Designing a nanobody against a Corynebacterium glycosyltransferase

The starting design is a 124-residue nanobody (VHH) that uses all three CDR loops to sit on a loop-rich surface of a glycosyltransferase from Corynebacterium sp. 13CS0277. The target sequence may be just one domain of the protein. Structures and binding changes alike come from a computational model, and none is measured.

Target: MRYPRRKRGYTQDMLSIREAAALVEPFFAGFPLSKYVMRHDDDIVFCPHSPQMVVGLHPVGVHRRTGELFIRTSSAAEFPDWYWNGTWELMEDAIADEESRS

Starting nanobody: QVQLQQSGGGLVQAGGSLRLSCAASGRTSSRLAMGWFRQAPGKEREFVGGISGLEGDTTYADSVRGRFTISRDDAKATVYLQMNSLKPEDTAVYYCATSRDFFSIPSESDASIWGQGTQVTVSS

The two are predicted to dock like this:
């Protein structure tokens, strides 16, 4: 019996959350991803998980329709306005939410 | 443009409890990191404990471990310091502070935004 797993990029060729996470992991220098993400429209921001400040370690965003990354440095100018005071949600919950939508 | 507003504190008998609050406003994170520090008269300011951004990992100075607990209310962008089993040695002005990146627990030298301070007095 085939498992029911479907495409991760949806029928619209948008990256799944898991696919987007894979794109950003190399930028975190071996630090794990935070369990939390921020979604806004078709964009998603990931954070590295480190309890201590590490120079050069910062959030990274993905434009899920193109696969292009944003937030290239830790400078405040790199962050879109919607990032500030935005809602952080568990990555597992965001994944489950999108998978429950046919 | 981030501000930290402290509340709580006051006078309490040894063995008692208090809860301090530190509320963030402005362009910040809803799950921000926070450090708690204290300064007794004539002494240097010392780290008490902290909570990391997002995941909320906590750490405490040895002198308060097991008695103090840090928690966070994301909806209010507020971090709490619950202080139990208070001793006269806990008497100090308590400060909250956060780092520029809002994720890392600040050391005193890394802290860039400070609350105004709140007095805690523990009488025997």
């Amino acid at each position: 019996m085939r498992y029911p797993r479907r495409k991760r990029g949806y029928t619209q060729d948008m990256l799944s959350i898991r696919e987007a996470a894979a794109l950003v992991e190399p930028f975190f220098a071996g630090f794990p991803l935070s369990k939390y993400v921020m979604r806004h429209d078709d964009d998603i921001v990931f954070c590295p998980h480190s309890p201590q400040m590490v120079v050069g370690l910062h959030p990274v965003g993905v434009h899920r329709r193109t696969g292009e990354l944003f937030i290239r440095t830790s400078s405040a100018a790199e962050f879109p306005d919607w990032y500030w005071n935005g809602t952080w949600e568990l990555m597992e919950d965001a994944i489950a939410d999108e998978e429950s939508r046919s | 443009q981030v501000q930290l507003q402290q509340s709580g504190g006051g006078l309490v008998q040894a063995g008692g409890s208090l809860r301090l609050s530190c509320a963030a406003s402005g362009r910040t994170s809803s799950r921000l990191a926070m450090g708690w520090f204290r300064q007794a008269p004539g002494k240097e300011r010392e780290f008490v404990g902290g909570i990391s951004g997002l995941e909320g990992d906590t750490t405490y100075a040895d002198s308060v471990r097991g008695r103090f607990t840090i928690s966070r209310d994301d909806a209010k962008a507020t971090v709490y310091l619950q202080m139990n089993s208070l001793k006269p040695e806990d008497t100090a002005v308590y400060y909250c502070a956060t780092s520029r990146d809002f994720f890392s627990i600040p050391s005193e030298s890394d802290a860039s935004i400070w609350g105004q301070g709140t007095q805690v007095t523990v009488s025997s």

Numbering is sequential along each chain and follows no antibody scheme. CDR1 lies along the target's Asp81, Trp84, Asn85 and Trp88, and CDR2 meets its Ser34 to Tyr36, Cys47 and His49. CDR3 reaches the target's Pro51 to Met53 and rests phenylalanines against its tryptophans. Each trial makes replacements in the parent, the best design so far, and is compared with it.

1. Q: What does Arg31→Met/Phe103→Ala do? Arg31 in CDR1 hydrogen-bonds to the target's Tyr36 and leans on that ring and Trp88, while Phe103 in CDR3 lies against the target's Cys47, Pro59 and Trp88.

A: Predicted binding is reduced. Met31 keeps the packing without the hydrogen bond, Ala103 makes no lasting contact, and the binder's Glu55 loses its bond to the target's His49. Both the polar loss and the missing ring could contribute.

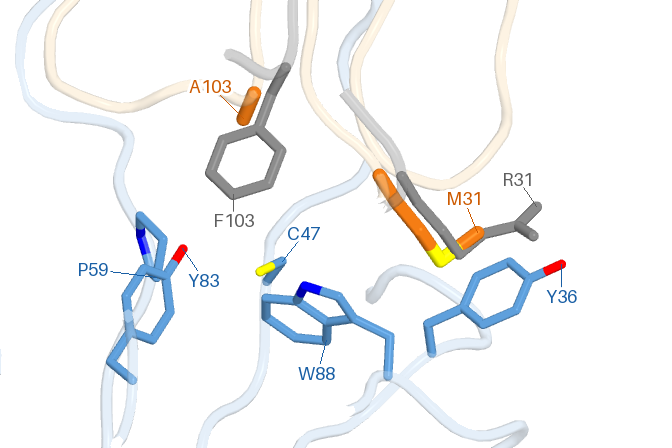
Arg31→Met/Phe103→Ala near the target's Tyr36, Cys47, Pro59 and Trp88, with old side chains gray, new ones orange and target residues blue. In every panel, a dashed line is a polar contact in that particular model; some don't hold up in repeat predictions, and the text doesn't count them.

2. Q: How does Leu54→Phe/Phe103→Val fare? Leu54 in CDR2 nestles against the target's Tyr36, Cys47 and Trp88, sharing the last two with Phe103.

A: This variant is expected to be a much weaker binder, and the model cannot place it reliably. Enlarging one side chain while shrinking the other may spoil a close hydrophobic fit, though their effects cannot be separated.

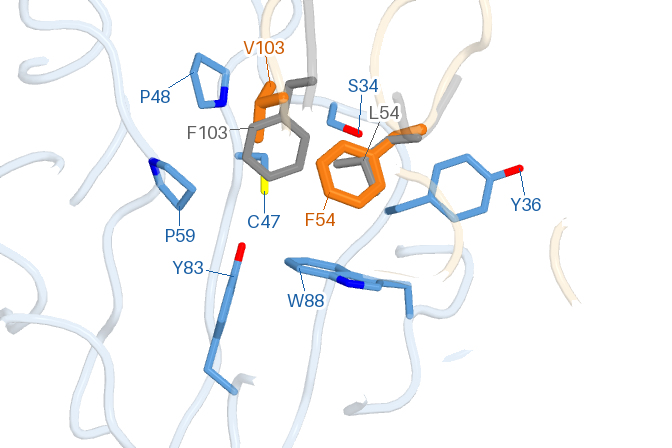
Leu54→Phe/Phe103→Val beside the target's Tyr36, Cys47, Pro59 and Trp88.

3. Q: What follows from Glu55→Gln in CDR2? The glutamate hydrogen-bonds to the target's Ser34, His49 and Lys35 backbone.

A: Predicted binding is essentially unchanged, so the parent stays. Gln55 keeps the bonds to Ser34 and Lys35 and packs against the target's Lys35, Tyr36 and His49. The negative charge appears dispensable.

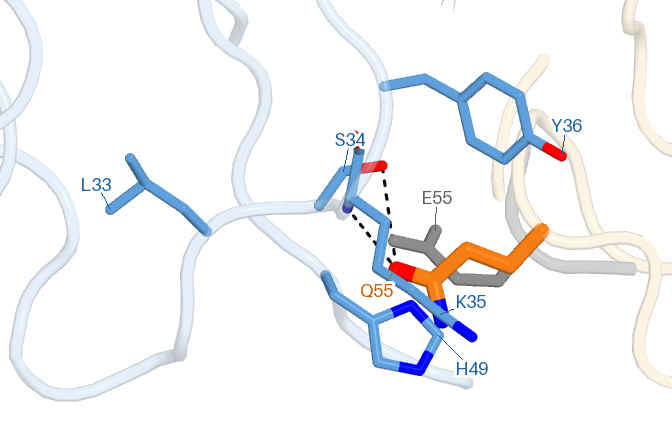
Glu55→Gln among the target's Ser34, Lys35, Tyr36 and His49.

4. Q: What about Glu55→Gln/Asp101→Phe? Glu55 has the bonds just described, and Asp101 in CDR3 only grazes the target's Met53.

A: The pair is predicted to be neutral and is not kept. Gln55 behaves as before, and Phe101 reaches the target's Ala76, Phe79 and Trp84. However, the binder's Phe102 trades Trp84 for the target's Met53 and Leu57, and Phe103 leaves the target's Pro59, so gains and losses may cancel.

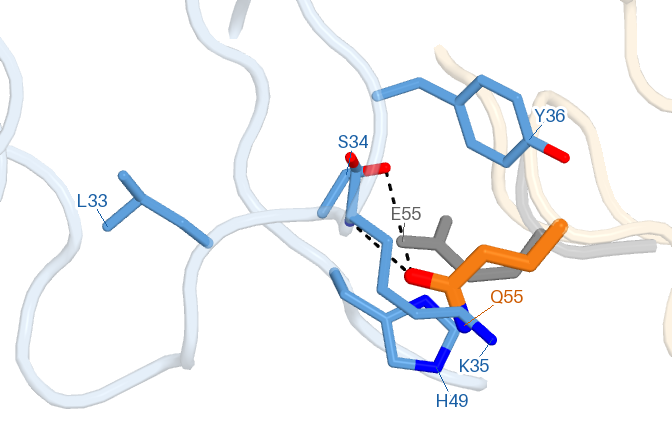
The Glu55→Gln replacement of this pair, with the target's Ser34, Lys35, Tyr36 and His49.

5. Q: What is the effect of Ser29→Asp in CDR1, where the serine hydrogen-bonds to the target's Trp88?

A: It is predicted to be strongly deleterious. Asp29 packs against Trp88 and bonds to its backbone, but the nanobody shifts. Although contacts form elsewhere, Gly26 and Thr28 let go of the target's Asn85, and Arg27 leaves its Trp84. A larger, charged group probably does not fit the original arrangement.

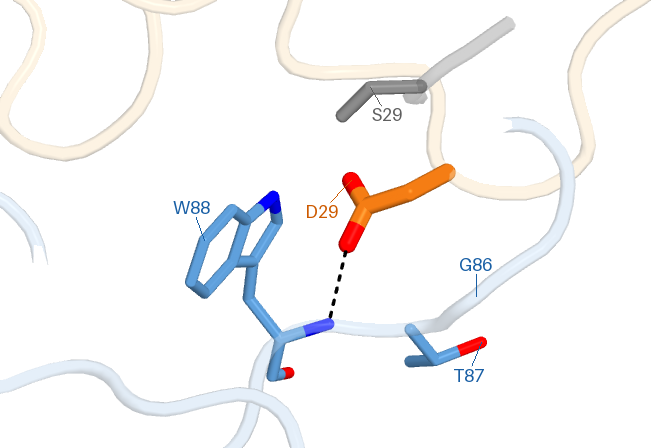
Ser29→Asp near the target's Gly86, Thr87 and Trp88, with the old binder laid onto the new pose.

6. Q: How does Asp57→Arg/Phe102→Ile compare? Asp57 in CDR2 hydrogen-bonds to the target's His49, and Phe102 in CDR3 rests on its Trp84.

A: A weaker binder is expected. Arg57 touches His49 without bonding, and Ile102 contacts the target's Trp88 instead of Trp84. CDR1 also rearranges its backbone bonds, with Thr28 releasing the target's Asn85. Either replacement could be responsible.

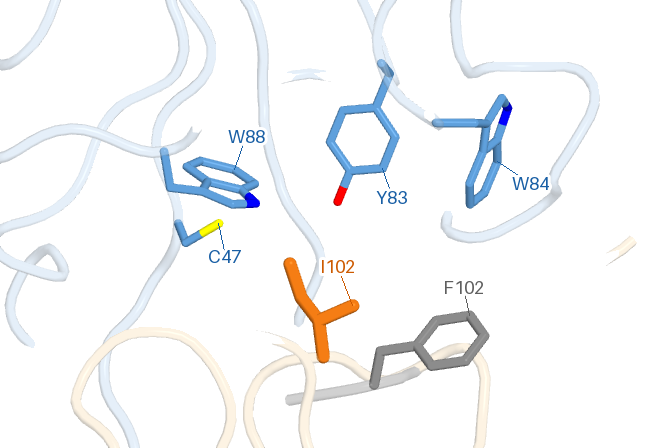
The Phe102→Ile replacement near the target's Trp84 and Trp88.

7. Q: What happens with Glu55→His, given the glutamate's bonds to the target's Ser34, His49 and Lys35 backbone?

A: Predicted binding is reduced. His55 still bonds to Ser34 and His49 and packs more widely, but misses the Lys35 backbone. Glutamine preserves that bond, which suggests that it matters.

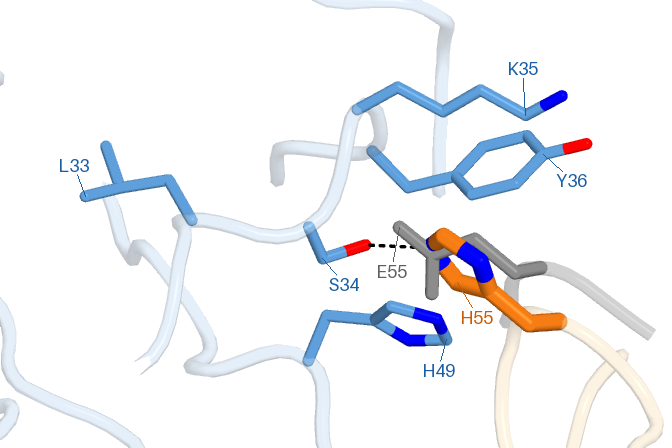
Glu55→His with the target's Ser34, Lys35, Tyr36 and His49.

8. Q: And Glu55→Ile, at the same site between the target's Ser34 and His49?

A: The replacement is predicted to be highly deleterious, and no dependable binding arrangement emerges. A branched hydrocarbon side chain cannot hydrogen-bond, which likely makes it a poor match for this polar spot.

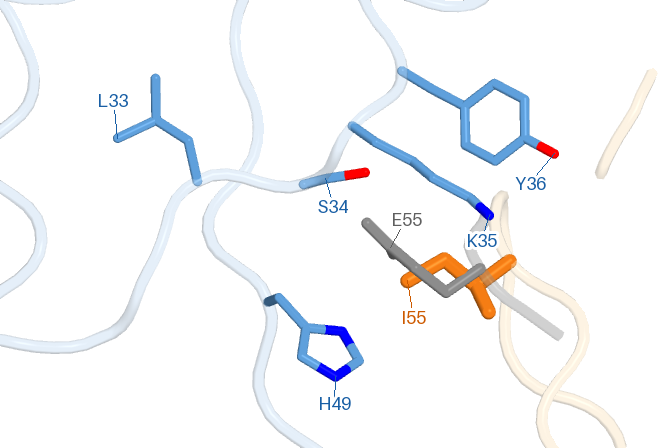
Glu55→Ile beside the target's Ser34, Lys35 and His49.

9. Q: What does Glu55→Ser do where the glutamate links the target's Ser34, Lys35 and His49?

A: Predicted binding is greatly reduced. Ser55 merely brushes His49. Though polar, it is probably too short to reach the glutamate's partners.

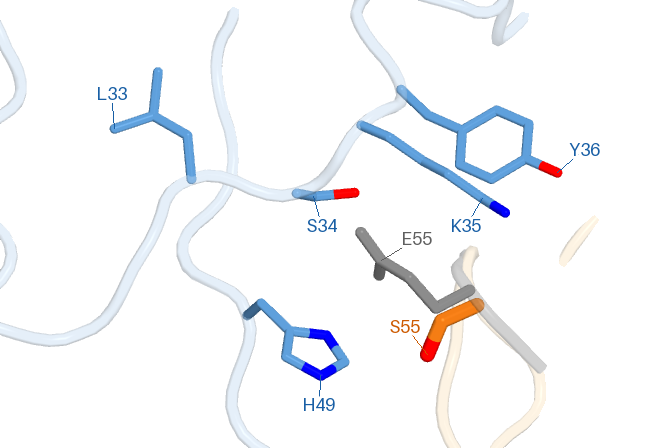
Glu55→Ser facing the target's Ser34, Lys35 and His49.

10. Q: What comes of Asp57→Ser, which replaces a hydrogen-bond partner of the target's His49?

A: The variant is expected to be a weaker binder. Ser57 hardly reaches His49, suggesting that the aspartate contributes to the earlier Asp57→Arg/Phe102→Ile result too.

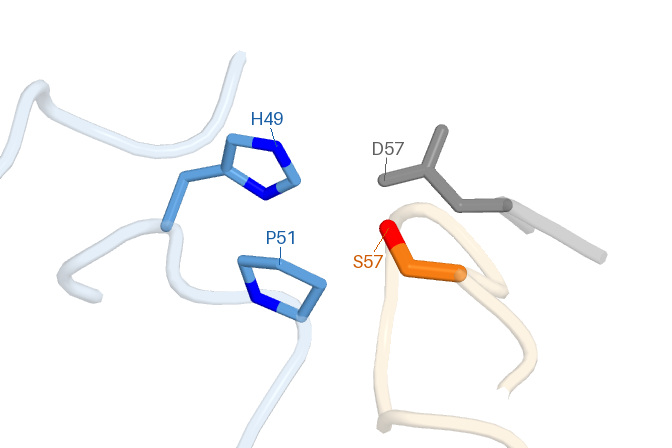
Asp57→Ser near the target's His49 and Pro51.

11. Q: How does Arg100→Pro/Asp101→Pro in CDR3 fare? Arg100 has no persistent target contact, and Asp101 only skims the target's Met53.

A: Predicted binding is improved, and this design becomes the parent. Pro100 lies against the target's Trp84, while Pro101 meets its Pro59, Phe79 and Tyr83 and makes a backbone hydrogen bond to Tyr83. The binder's Ser52 and Asp57 gain contact with the target's Pro51, although Gly26 and Glu55 lose their bonds to its Asn85 and His49, respectively. Prolines pack well on aromatic rings and may stiffen the loop, but the credit belongs to the pair.

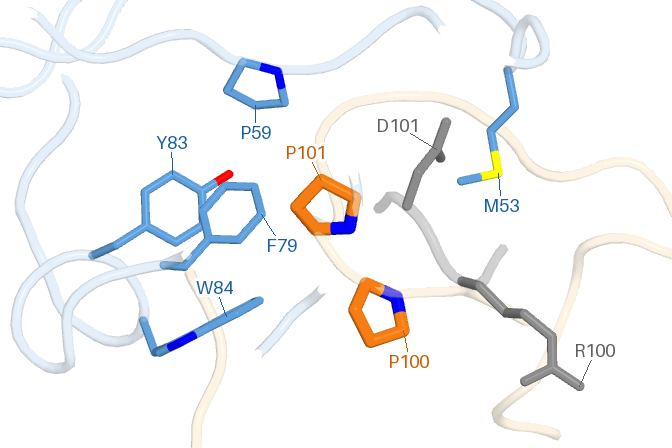
Arg100→Pro/Asp101→Pro with the target's Met53, Pro59, Phe79, Tyr83 and Trp84.

12. Q: What does Glu55→Asp do in this parent, where the glutamate bonds to the target's Ser34 and Lys35 backbone and touches its His49?

A: It is predicted to be neutral, and Glu55 stays. Though shorter, Asp55 makes the same hydrogen bonds, as glutamine does, which probably explains why both are tolerated.

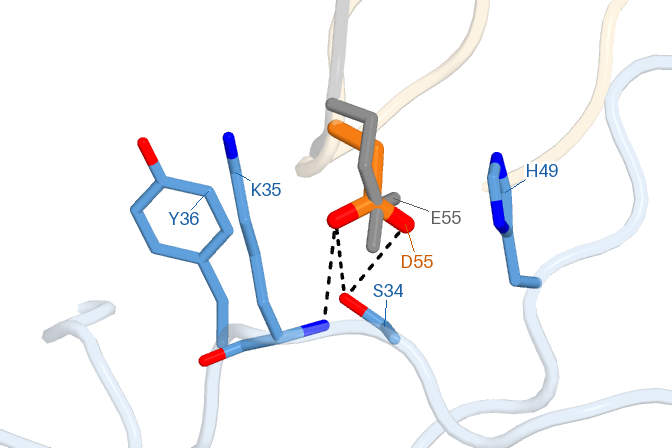
Glu55→Asp among the target's Ser34, Lys35, Tyr36 and His49.

13. Q: What about Ser99→Gly in CDR3, where the serine has only marginal contact with the target's Met53?

A: Predicted binding is sharply reduced. Gly99 makes no stable contact, and the binder's Ile105 loses its packing on the target's Gln52 and its backbone bond with Met53. The serine's own contact hardly explains this, but glycine's flexibility may unsettle the loop.

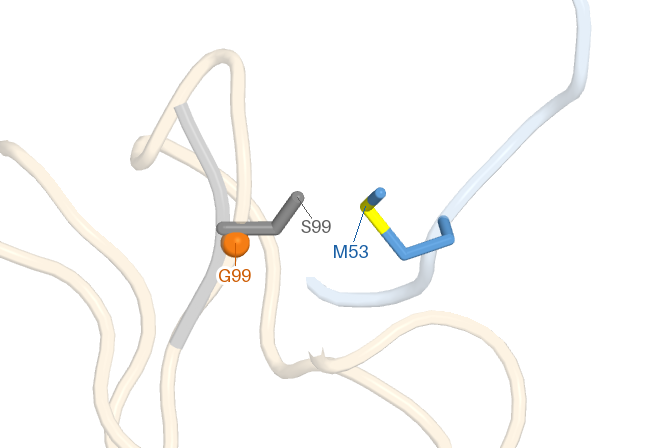
Ser99→Gly near the target's Met53.

14. Q: What is the result of Asp110→Met in CDR3, where the aspartate sits against the target's Met53?

A: The variant is expected to be a stronger binder and becomes the parent. Met110 covers the target's Met53 and Val55, nonpolar neighbours that likely suit it better than a carboxylate. Elsewhere, Gly26 bonds to the target's Asn85 again and Ser30 bonds to its Gly86 backbone, while Ile105 gives up packing on its Pro51 and Gln52.

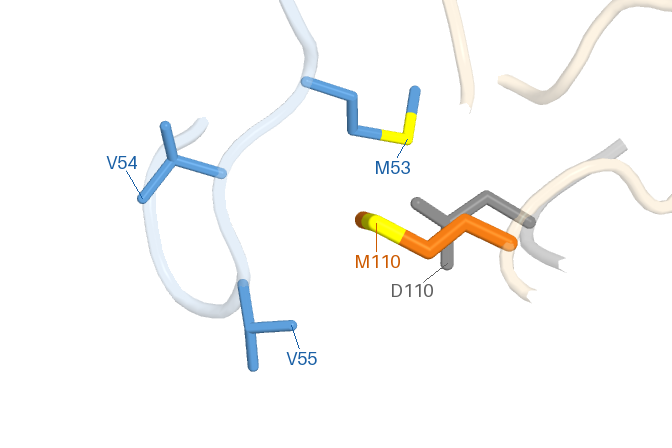
Asp110→Met beside the target's Met53, Val54 and Val55.

15. Q: How does Arg27→Trp/Glu55→Arg compare? Arg27 in CDR1 forms a salt bridge with the target's Asp81 and lies on its Trp84, while Glu55 bonds to its Ser34 and Lys35 backbone.

A: The pair is predicted to be severely deleterious, and the model finds no trustworthy placement. Tryptophan cannot form the salt bridge, and arginine would bring a long, positive side chain near the target's Lys35. Either could account for the result.

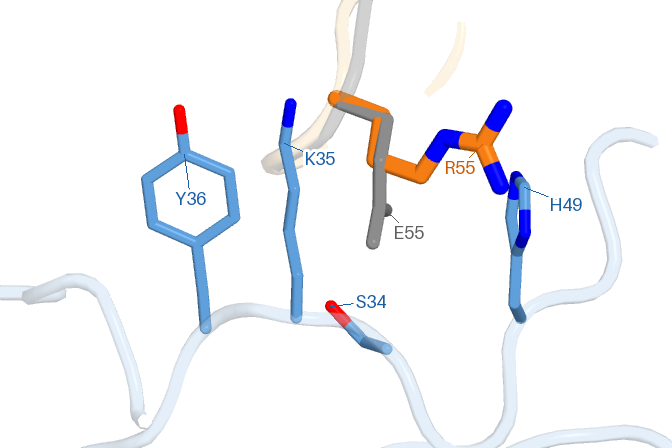
The Glu55→Arg replacement by the target's Ser34, Lys35, Tyr36 and His49, with the variant laid onto the earlier design's pose.

16. Q: What does Ser99→Lys do, now that the serine packs against the target's Met53?

A: Predicted binding is about the same, so the parent stays. Lys99 also touches Met53. Together with the glycine result, this suggests that having a side chain here matters more than its identity.

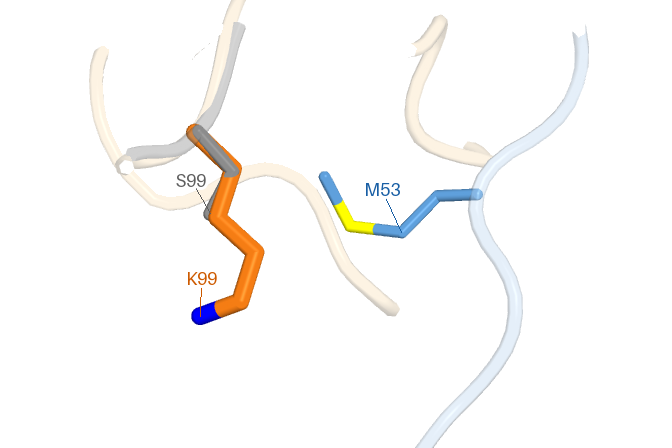
Ser99→Lys next to the target's Met53.

17. Q: What follows from Asp57→Gln, where the aspartate bonds to the target's His49 and touches its Pro51?

A: The replacement is predicted to be deleterious. Gln57 keeps both interactions, so local contacts do not explain the outcome. In CDR1, however, Gly26, Thr28 and Ser30 lose hydrogen bonds to the target's Asn85 and Gly86. Aspartate's particular length and charge may help seat the nanobody.

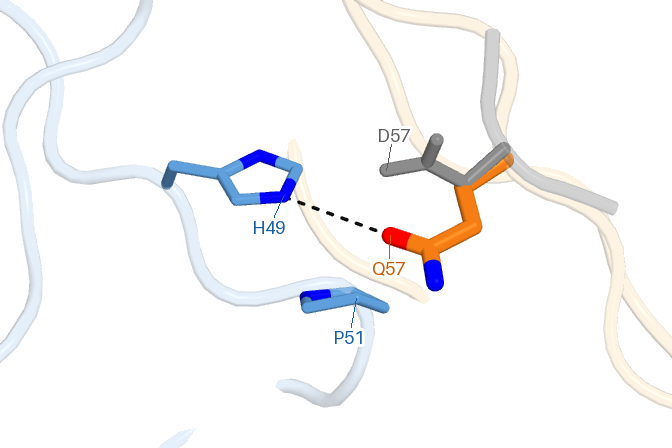
Asp57→Gln with the target's His49 and Pro51.

The best design overall carries Arg100→Pro/Asp101→Pro/Asp110→Met. It is expected to be a much stronger binder than the starting design, and its interface is modelled with confidence.

Final nanobody: QVQLQQSGGGLVQAGGSLRLSCAASGRTSSRLAMGWFRQAPGKEREFVGGISGLEGDTTYADSVRGRFTISRDDAKATVYLQMNSLKPEDTAVYYCATSPPFFSIPSESMASIWGQGTQVTVSS

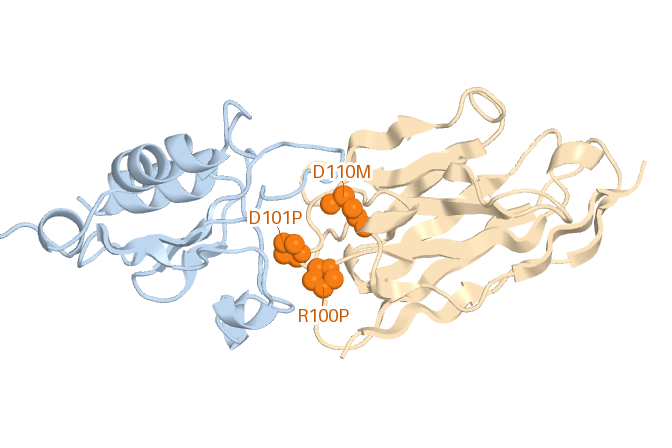
The final complex, with the target pale blue, the binder pale orange and the side chains that differ from the start as orange spheres.

For this target, the predictions favor nonpolar packing from CDR3: paired prolines at binder positions 100 and 101 against the target's Pro59, Phe79, Tyr83 and Trp84, and methionine at 110 against its Met53 and Val55. They also favor keeping the binder's Arg27, Arg31, Leu54, Phe102 and Phe103, although these are tested only in paired replacements.

At the polar contacts, the predictions favor Glu, Gln or Asp at binder position 55 to bond with the target's Ser34 and Lys35 backbone, Asp at 57 facing its His49, and Ser at 29 beside its Trp88. They argue against Asp at 29, His, Ile or Ser at 55, Ser or Gln at 57, and Gly at 99, and against changes that pull CDR1 away from the target's Asn85.